The target is a cupin type-2 domain-containing protein from Synechococcales.

Target sequence: MISKLIGATTVSLLFLFPGPALASPDPIIEELVSVNKTLGGRTVVYPKGTPEMRVYRVTLDPGAKIPLHTHPSPVVVYLQQGTLTNIRVVDGVEVFDTIEANSGFLEGSPQEPHYIINNGTKPAISIVTFASVEGMPNMIKVD

Starting binder sequence: MSAEERLEKKAKELRELLKKELGGKDYEDFPIEIEIELSVDERGRLKKQIRIAMPLSASEEVKEKALALERVIQKFIKENPDELEKIVKELQ

Here is the predicted structure of the unmutated complex.
Amino acid sequence: MISKLIGATTVSLLFLFPGPALASPDPIIEELVSVNKTLGGRTVVYPKGTPEMRVYRVTLDPGAKIPLHTHPSPVVVYLQQGTLTNIRVVDGVEVFDTIEANSGFLEGSPQEPHYIINNGTKPAISIVTFASVEGMPNMIKVD
Amino acid sequence: MSAEERLEKKAKELRELLKKELGGKDYEDFPIEIEIELSVDERGRLKKQIRIAMPLSASEEVKEKALALERVIQKFIKENPDELEKIVKELQ
Repeated sequence: MISKLIGATTVSLLFLFPGPALASPDPIIEELVSVNKTLGGRTVVYPKGTPEMRVYRVTLDPGAKIPLHTHPSPVVVYLQQGTLTNIRVVDGVEVFDTIEANSGFLEGSPQEPHYIINNGTKPAISIVTFASVEGMPNMIKVD
Repeated sequence: MSAEERLEKKAKELRELLKKELGGKDYEDFPIEIEIELSVDERGRLKKQIRIAMPLSASEEVKEKALALERVIQKFIKENPDELEKIVKELQ
């Protein structure tokens, strides 16, 4: 009997408190990457075939390296955390480009061999999106 | 001091740090070219682009020096974010 009296009063009091704050009805949209040129200033071409988009999270610890390679398809990289050094091999030179967190860049010209190193002090965590086709490799190693 | 003069003073400070990293030599004494671009985005945040170029024939020692210089440049900008941001905003 005591729980019924207290329960009825408690329910009425809950009705008097403001409800939880409602989430915004509109989405919060932040553009992370919008690019049409590679770091070397080249355009890219979407490959022909059956489309297959591939997304990876790639973590490079300090000093870690992705060896020299090219991409047969467009690649968009968004760096969430840390720093990366992208090293293009162009006309007999190596060109270092530093990539900061919360930024992105485009890759995906077969004429642009490059390698990547984490020259920073923290793990580099990136989201890598390949605009690819079925059966096409993500990268082609260059030696 | 003008924004231009404050930027020039910061550039001289950085150049001395690069010399110190190289044992007192200028990076221009090596086959190393450095370009640093600073800007402020629409949200008012400092952005940097560090570009270092050297010939493919450069020795592994020269490539290691270039990586060390990149770290010094990044540290310098990280330690001066508010001042550099203010300078760049005044110049844009």

Every structure and binding effect described here is predicted by computation, not measured.

## I52P+Q74V

In the I52P+Q74V variant, predicted binding is weaker than in the parent sequence, the best design so far and here the starting binder. Like isoleucine, proline at position 52 of the binder's second strand pairs with the backbone of target Phe96. Val74, in its second helix, still grazes target Thr98 but no longer Thr83. The pose shifts, and binder Ile50 loses its backbone pairing with Thr98. Proline may distort the strand, although the two changes cannot be separated.

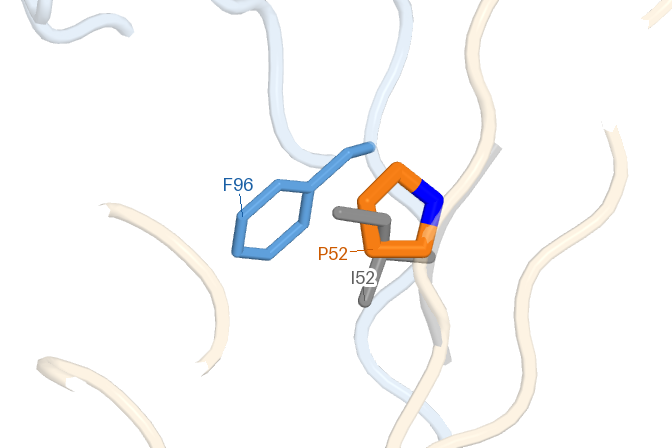
I52P beside target Phe96, with the old binder laid onto the new pose; the old side chain is gray, the new one orange and the target's residues blue. These views use one predicted model apiece and draw its polar contacts as dashes; some don't hold up in repeat predictions, and the text doesn't count them.

## R43K

With R43K, predicted binding comes out about equal to that of the parent sequence, which is retained. Arg43, in a binder loop, only brushes target Glu30, and lysine finds no lasting contact. So marginal an interaction probably leaves little to lose.

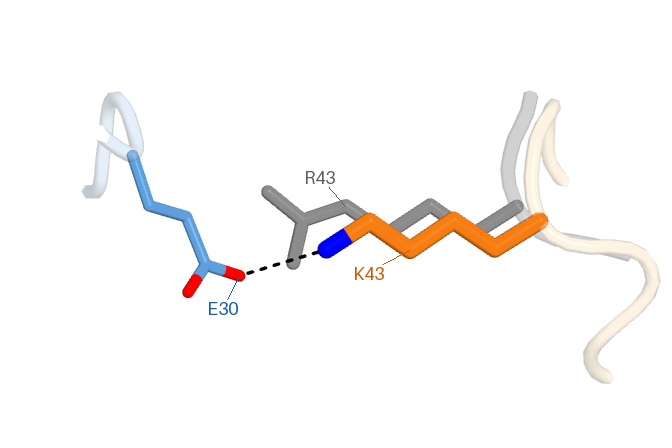
R43K near target Glu30.

## P55V+E70D

For P55V+E70D, the computed result is a loss of binding relative to the parent sequence. Binder strand position 55 skims target Gly92 and Val93 either way. On the helix, binder Glu70 hydrogen-bonds to target Thr85, Thr98 and Asn119, whereas the shorter aspartate misses Thr85. The pose moves, and binder Leu67 comes away from target Ile117. Reduced reach is a plausible cause, though P55V may contribute.

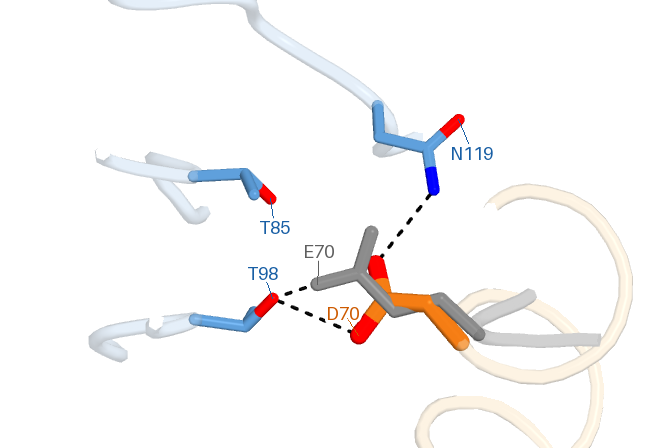
E70D with target Thr85, Thr98 and Asn119.

## I52M+A53F

Once I52M+A53F is introduced, the binder is predicted to hold the target more tightly, and this variant becomes the parent sequence. In the binder strand, Met52 preserves the backbone pairing and packing with target Phe96. Where Ala53 hardly reaches target Glu94 and Val95, Phe53 rests against Val93 and Val95. Covering these hydrophobic side chains with a ring probably helps, but neither change is tested alone.

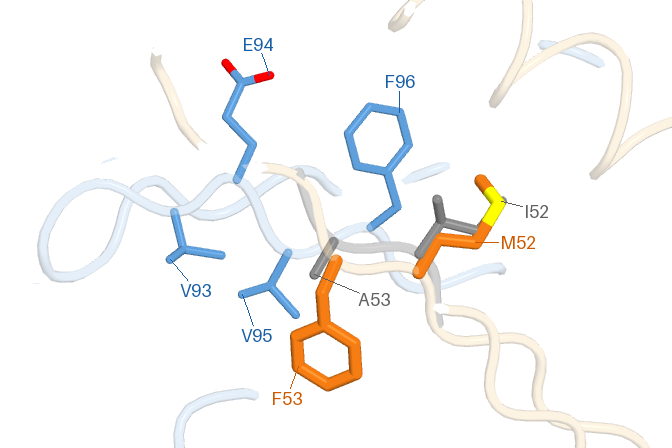
I52M+A53F along target Val93, Glu94, Val95 and Phe96.

## E70P+R71Q

With E70P+R71Q in place, the modelled binder underperforms the parent sequence. Proline gives up the hydrogen bonds from binder Glu70 to target Thr85, Thr98 and Asn119, and it may also bend the helix. Next door, Gln71 bonds to the backbone of target Asn119 but lacks arginine's packing against that residue. Either change could be costly.

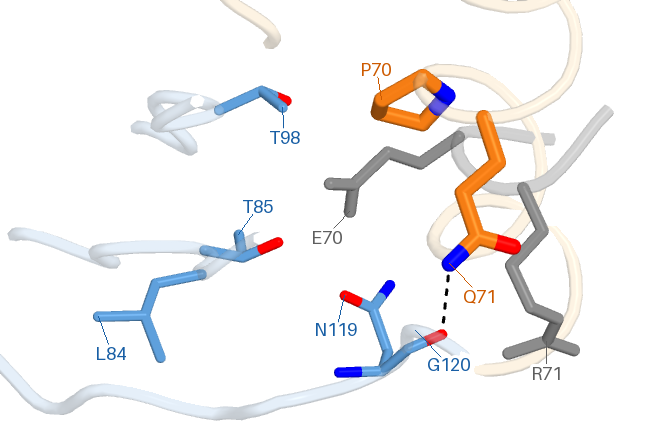
E70P+R71Q facing target Thr85, Thr98 and Asn119.

## K48R+L56F

The predicted verdict on K48R+L56F is a loss against the parent sequence. On the binder strand, Arg48 keeps lysine's salt bridge to target Glu100. In the following loop, Phe56 lies against target Val89, Gly92 and Glu94, just as leucine does. The binder shifts position, but the preserved contacts do not explain the result.

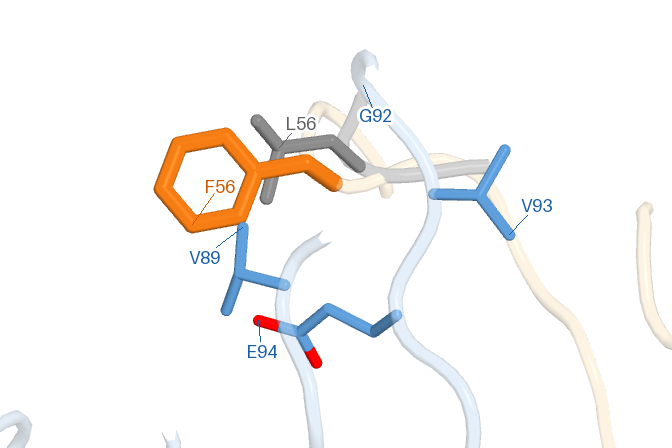
L56F among target Val89, Gly92, Val93 and Glu94.

## R71Y

In the R71Y variant, the computed association with the target is far weaker than in the parent sequence. Arg71 on the binder helix both hydrogen-bonds to target Asn119 and leans against it. Tyrosine does neither and settles on target Thr121. Its rigid ring seems a poor substitute for a long, flexible side chain tipped with hydrogen-bond donors.

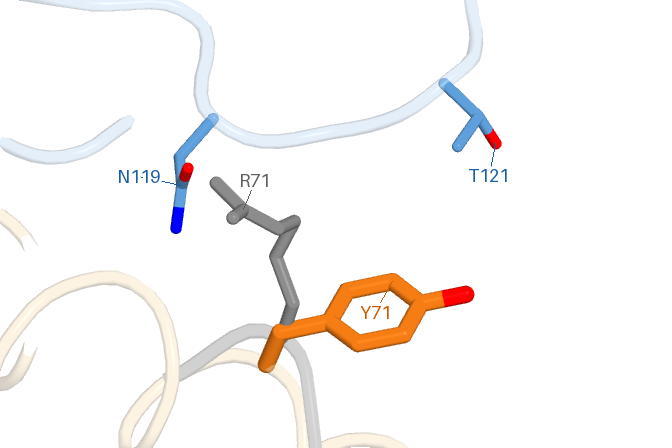
R71Y with target Asn119 and Thr121.

## K48P+P55A

With K48P+P55A, predicted binding comes out far weaker than for the parent sequence. Both changes lie in the binder strand. Pro48 loses lysine's salt bridge, packing and backbone hydrogen bond with target Glu100, while Ala55 keeps a faint contact with target Gly92 but none with Val93. The lost salt bridge is conspicuous, but a double change cannot show which position is responsible.

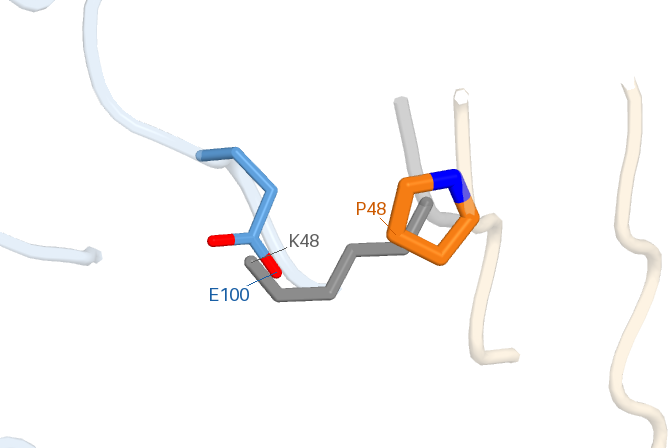
K48P beside target Glu100.

## M54N+E70Y

For M54N+E70Y, the computed result is a large loss of binding relative to the parent sequence. No reliable pose emerges, so the new contacts are unknown. Asparagine replaces a hydrophobic binder strand residue that lies against target Phe96, and bulky tyrosine replaces the helix glutamate that bonds to target Thr85, Thr98 and Asn119. Two parts of the interface may be disturbed at once.

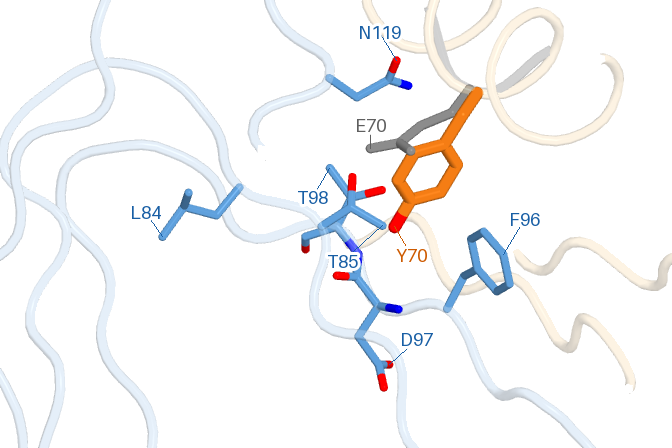
E70Y laid onto the earlier design's pose, near target Thr85, Phe96, Thr98 and Asn119.

## R71K

Once R71K is made, the binder is expected to bind more loosely than the parent sequence. Lysine keeps the positive charge at this helix position and still rests on target Asn119, but the hydrogen bond disappears. This suggests that arginine's guanidinium group supplies something that charge alone cannot.

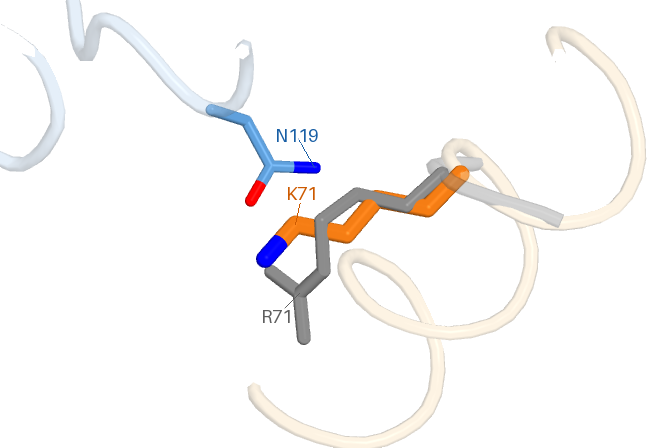
R71K next to target Asn119.

## M54Q+P55D

With M54Q+P55D in place, the binder is predicted to fall short of the parent sequence. In the binder strand, Gln54 retains backbone pairing with target Glu94 and packing against Phe96, and adds a hydrogen bond to Glu94. Binder Asp55 only grazes target Gly92. The pose shifts, and binder Lys63 stops packing against Glu94. A polar amide may suit the aromatic surface poorly, or the new acid may be unwelcome near Glu94.

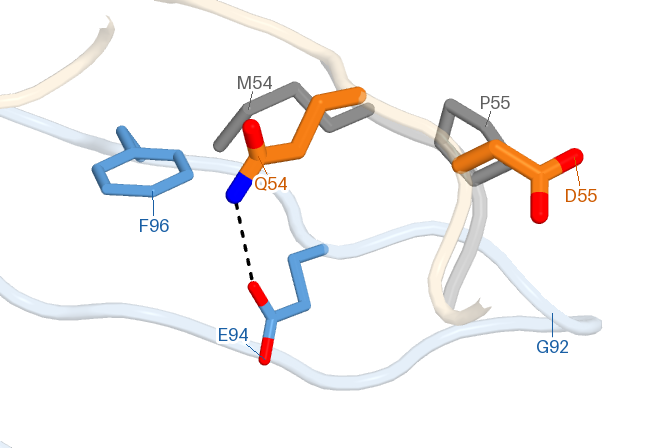
M54Q+P55D with target Gly92, Glu94 and Phe96, the old binder laid onto the new pose.

## K48P

The predicted verdict on K48P alone is a gain, and it joins I52M+A53F in the parent sequence. Proline again forfeits the salt bridge and backbone hydrogen bond to target Glu100, while binder Gln74 settles against target Thr98. That contact also appears in losing variants, so it does not readily explain the gain. The large predicted loss with K48P+P55A now points to P55A, alone or in combination with Pro48.

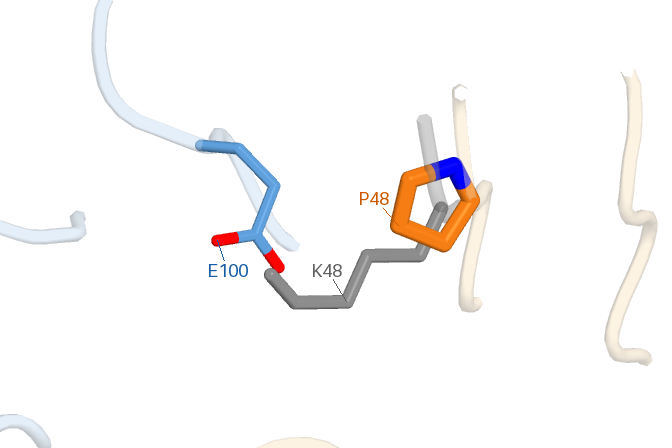
K48P and target Glu100.

## R51P

In the R51P variant, predicted binding is far weaker than in the parent sequence. From the binder strand, Arg51 forms a salt bridge with target Asp97, lies against Val95 and hydrogen-bonds to the backbone of Leu39, despite the like charge of target Arg88 nearby. The proline variant cannot be placed with confidence. It probably sacrifices these interactions and disrupts the middle of the strand.

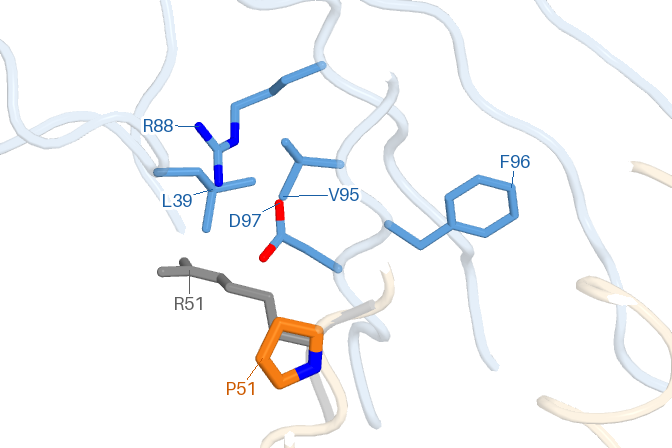
R51P with target Leu39, Arg88, Val95, Phe96 and Asp97.

## M54V

With M54V, computed binding comes out stronger than for the parent sequence, and the change is carried forward. Valine keeps methionine's backbone pairing with target Glu94 and its packing against Phe96. The pose adjusts so that binder Lys63 and Ala66 again pack against target Glu94 and Phe96, respectively. Compact, hydrophobic and well suited to strands, valine may let the helix sit closer.

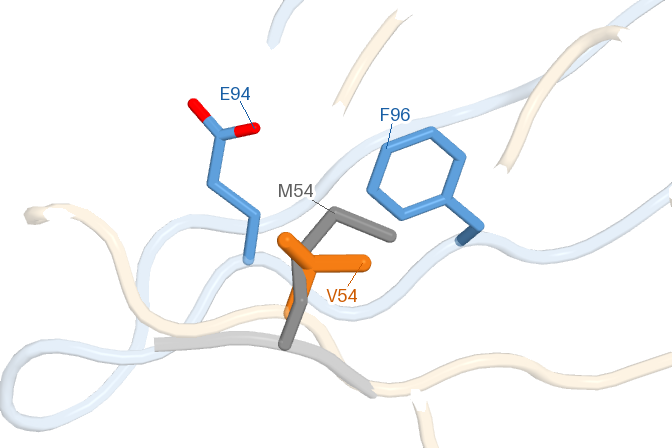
M54V beside target Glu94 and Phe96.

## R71H

For R71H, the predicted result is a loss of binding relative to the parent sequence. From the binder helix, histidine makes only glancing contact with target Asn119 and Thr121, probably because it is too short. Like tyrosine and lysine here, it lacks arginine's hydrogen bond to Asn119.

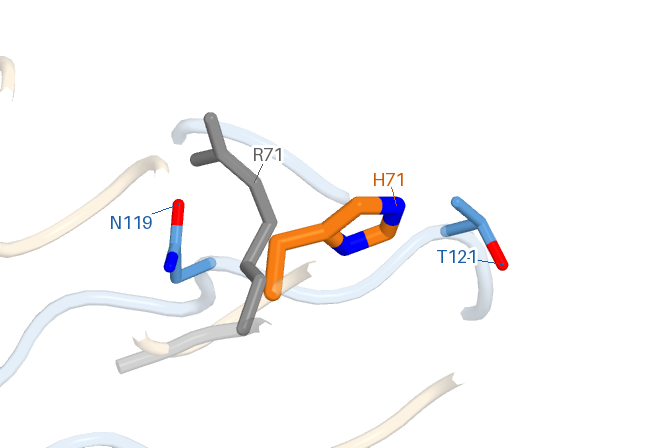
R71H near target Asn119 and Thr121.

## F53Y

Once F53Y is introduced, the binder is predicted to bind about as before, so the parent sequence keeps Phe53. Either ring at this strand position covers target Val93 and Val95, and the added hydroxyl appears to make little difference.

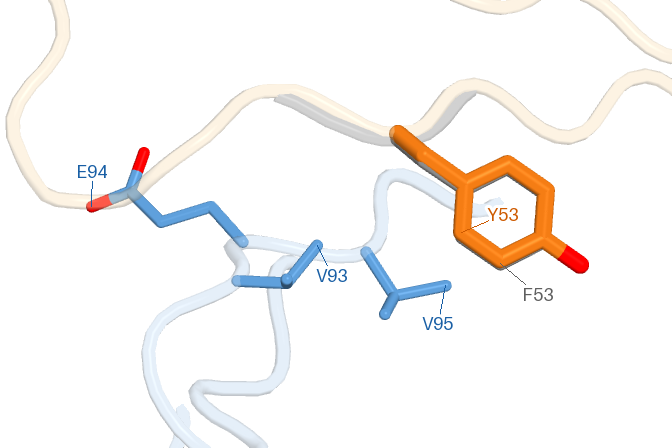
F53Y over target Val93, Glu94 and Val95.

## What the predictions favor

The best design carries K48P+I52M+A53F+M54V and is predicted to bind far better than the start, with a confidently modelled interface.

Final binder sequence: MSAEERLEKKAKELRELLKKELGGKDYEDFPIEIEIELSVDERGRLKPQIRMFVPLSASEEVKEKALALERVIQKFIKENPDELEKIVKELQ

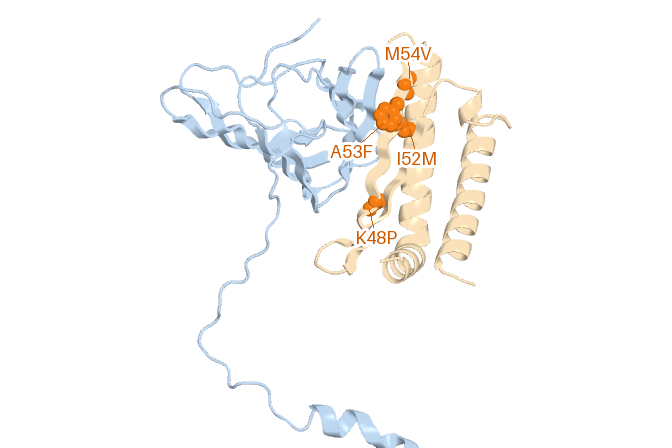
The final complex, with the target pale blue, the binder pale orange and the side chains that differ from the start as orange spheres.

The predictions favor a binder strand that pairs with the target's own, joining binder positions 50, 52 and 54 to the backbones of target Thr98, Phe96 and Glu94. Binder Leu56 extends the pairing to target Gly92. Along this strand, the preferred side chains are arginine at 51 for target Asp97, an aromatic ring at 53 over target Val93 and Val95, and hydrophobic residues against target Phe96, with methionine at 52 and compact valine at 54. Position 48 does better with proline than with lysine, at least while binder Pro55 is retained.

On the binder helix, Lys63 pairs with target Glu94, and binder Ala66 and Leu67 cover target Phe96. The target's polar patch of Thr85, Thr98 and Asn119 appears to want long hydrogen-bonding side chains, supplied by binder Glu70 and Arg71.

The predictions argue against proline at binder position 51 and against replacing Arg71. Less certainly, because the evidence comes from paired changes, they also discourage proline at 52, polar residues at 54 and replacement of Pro55 or Glu70.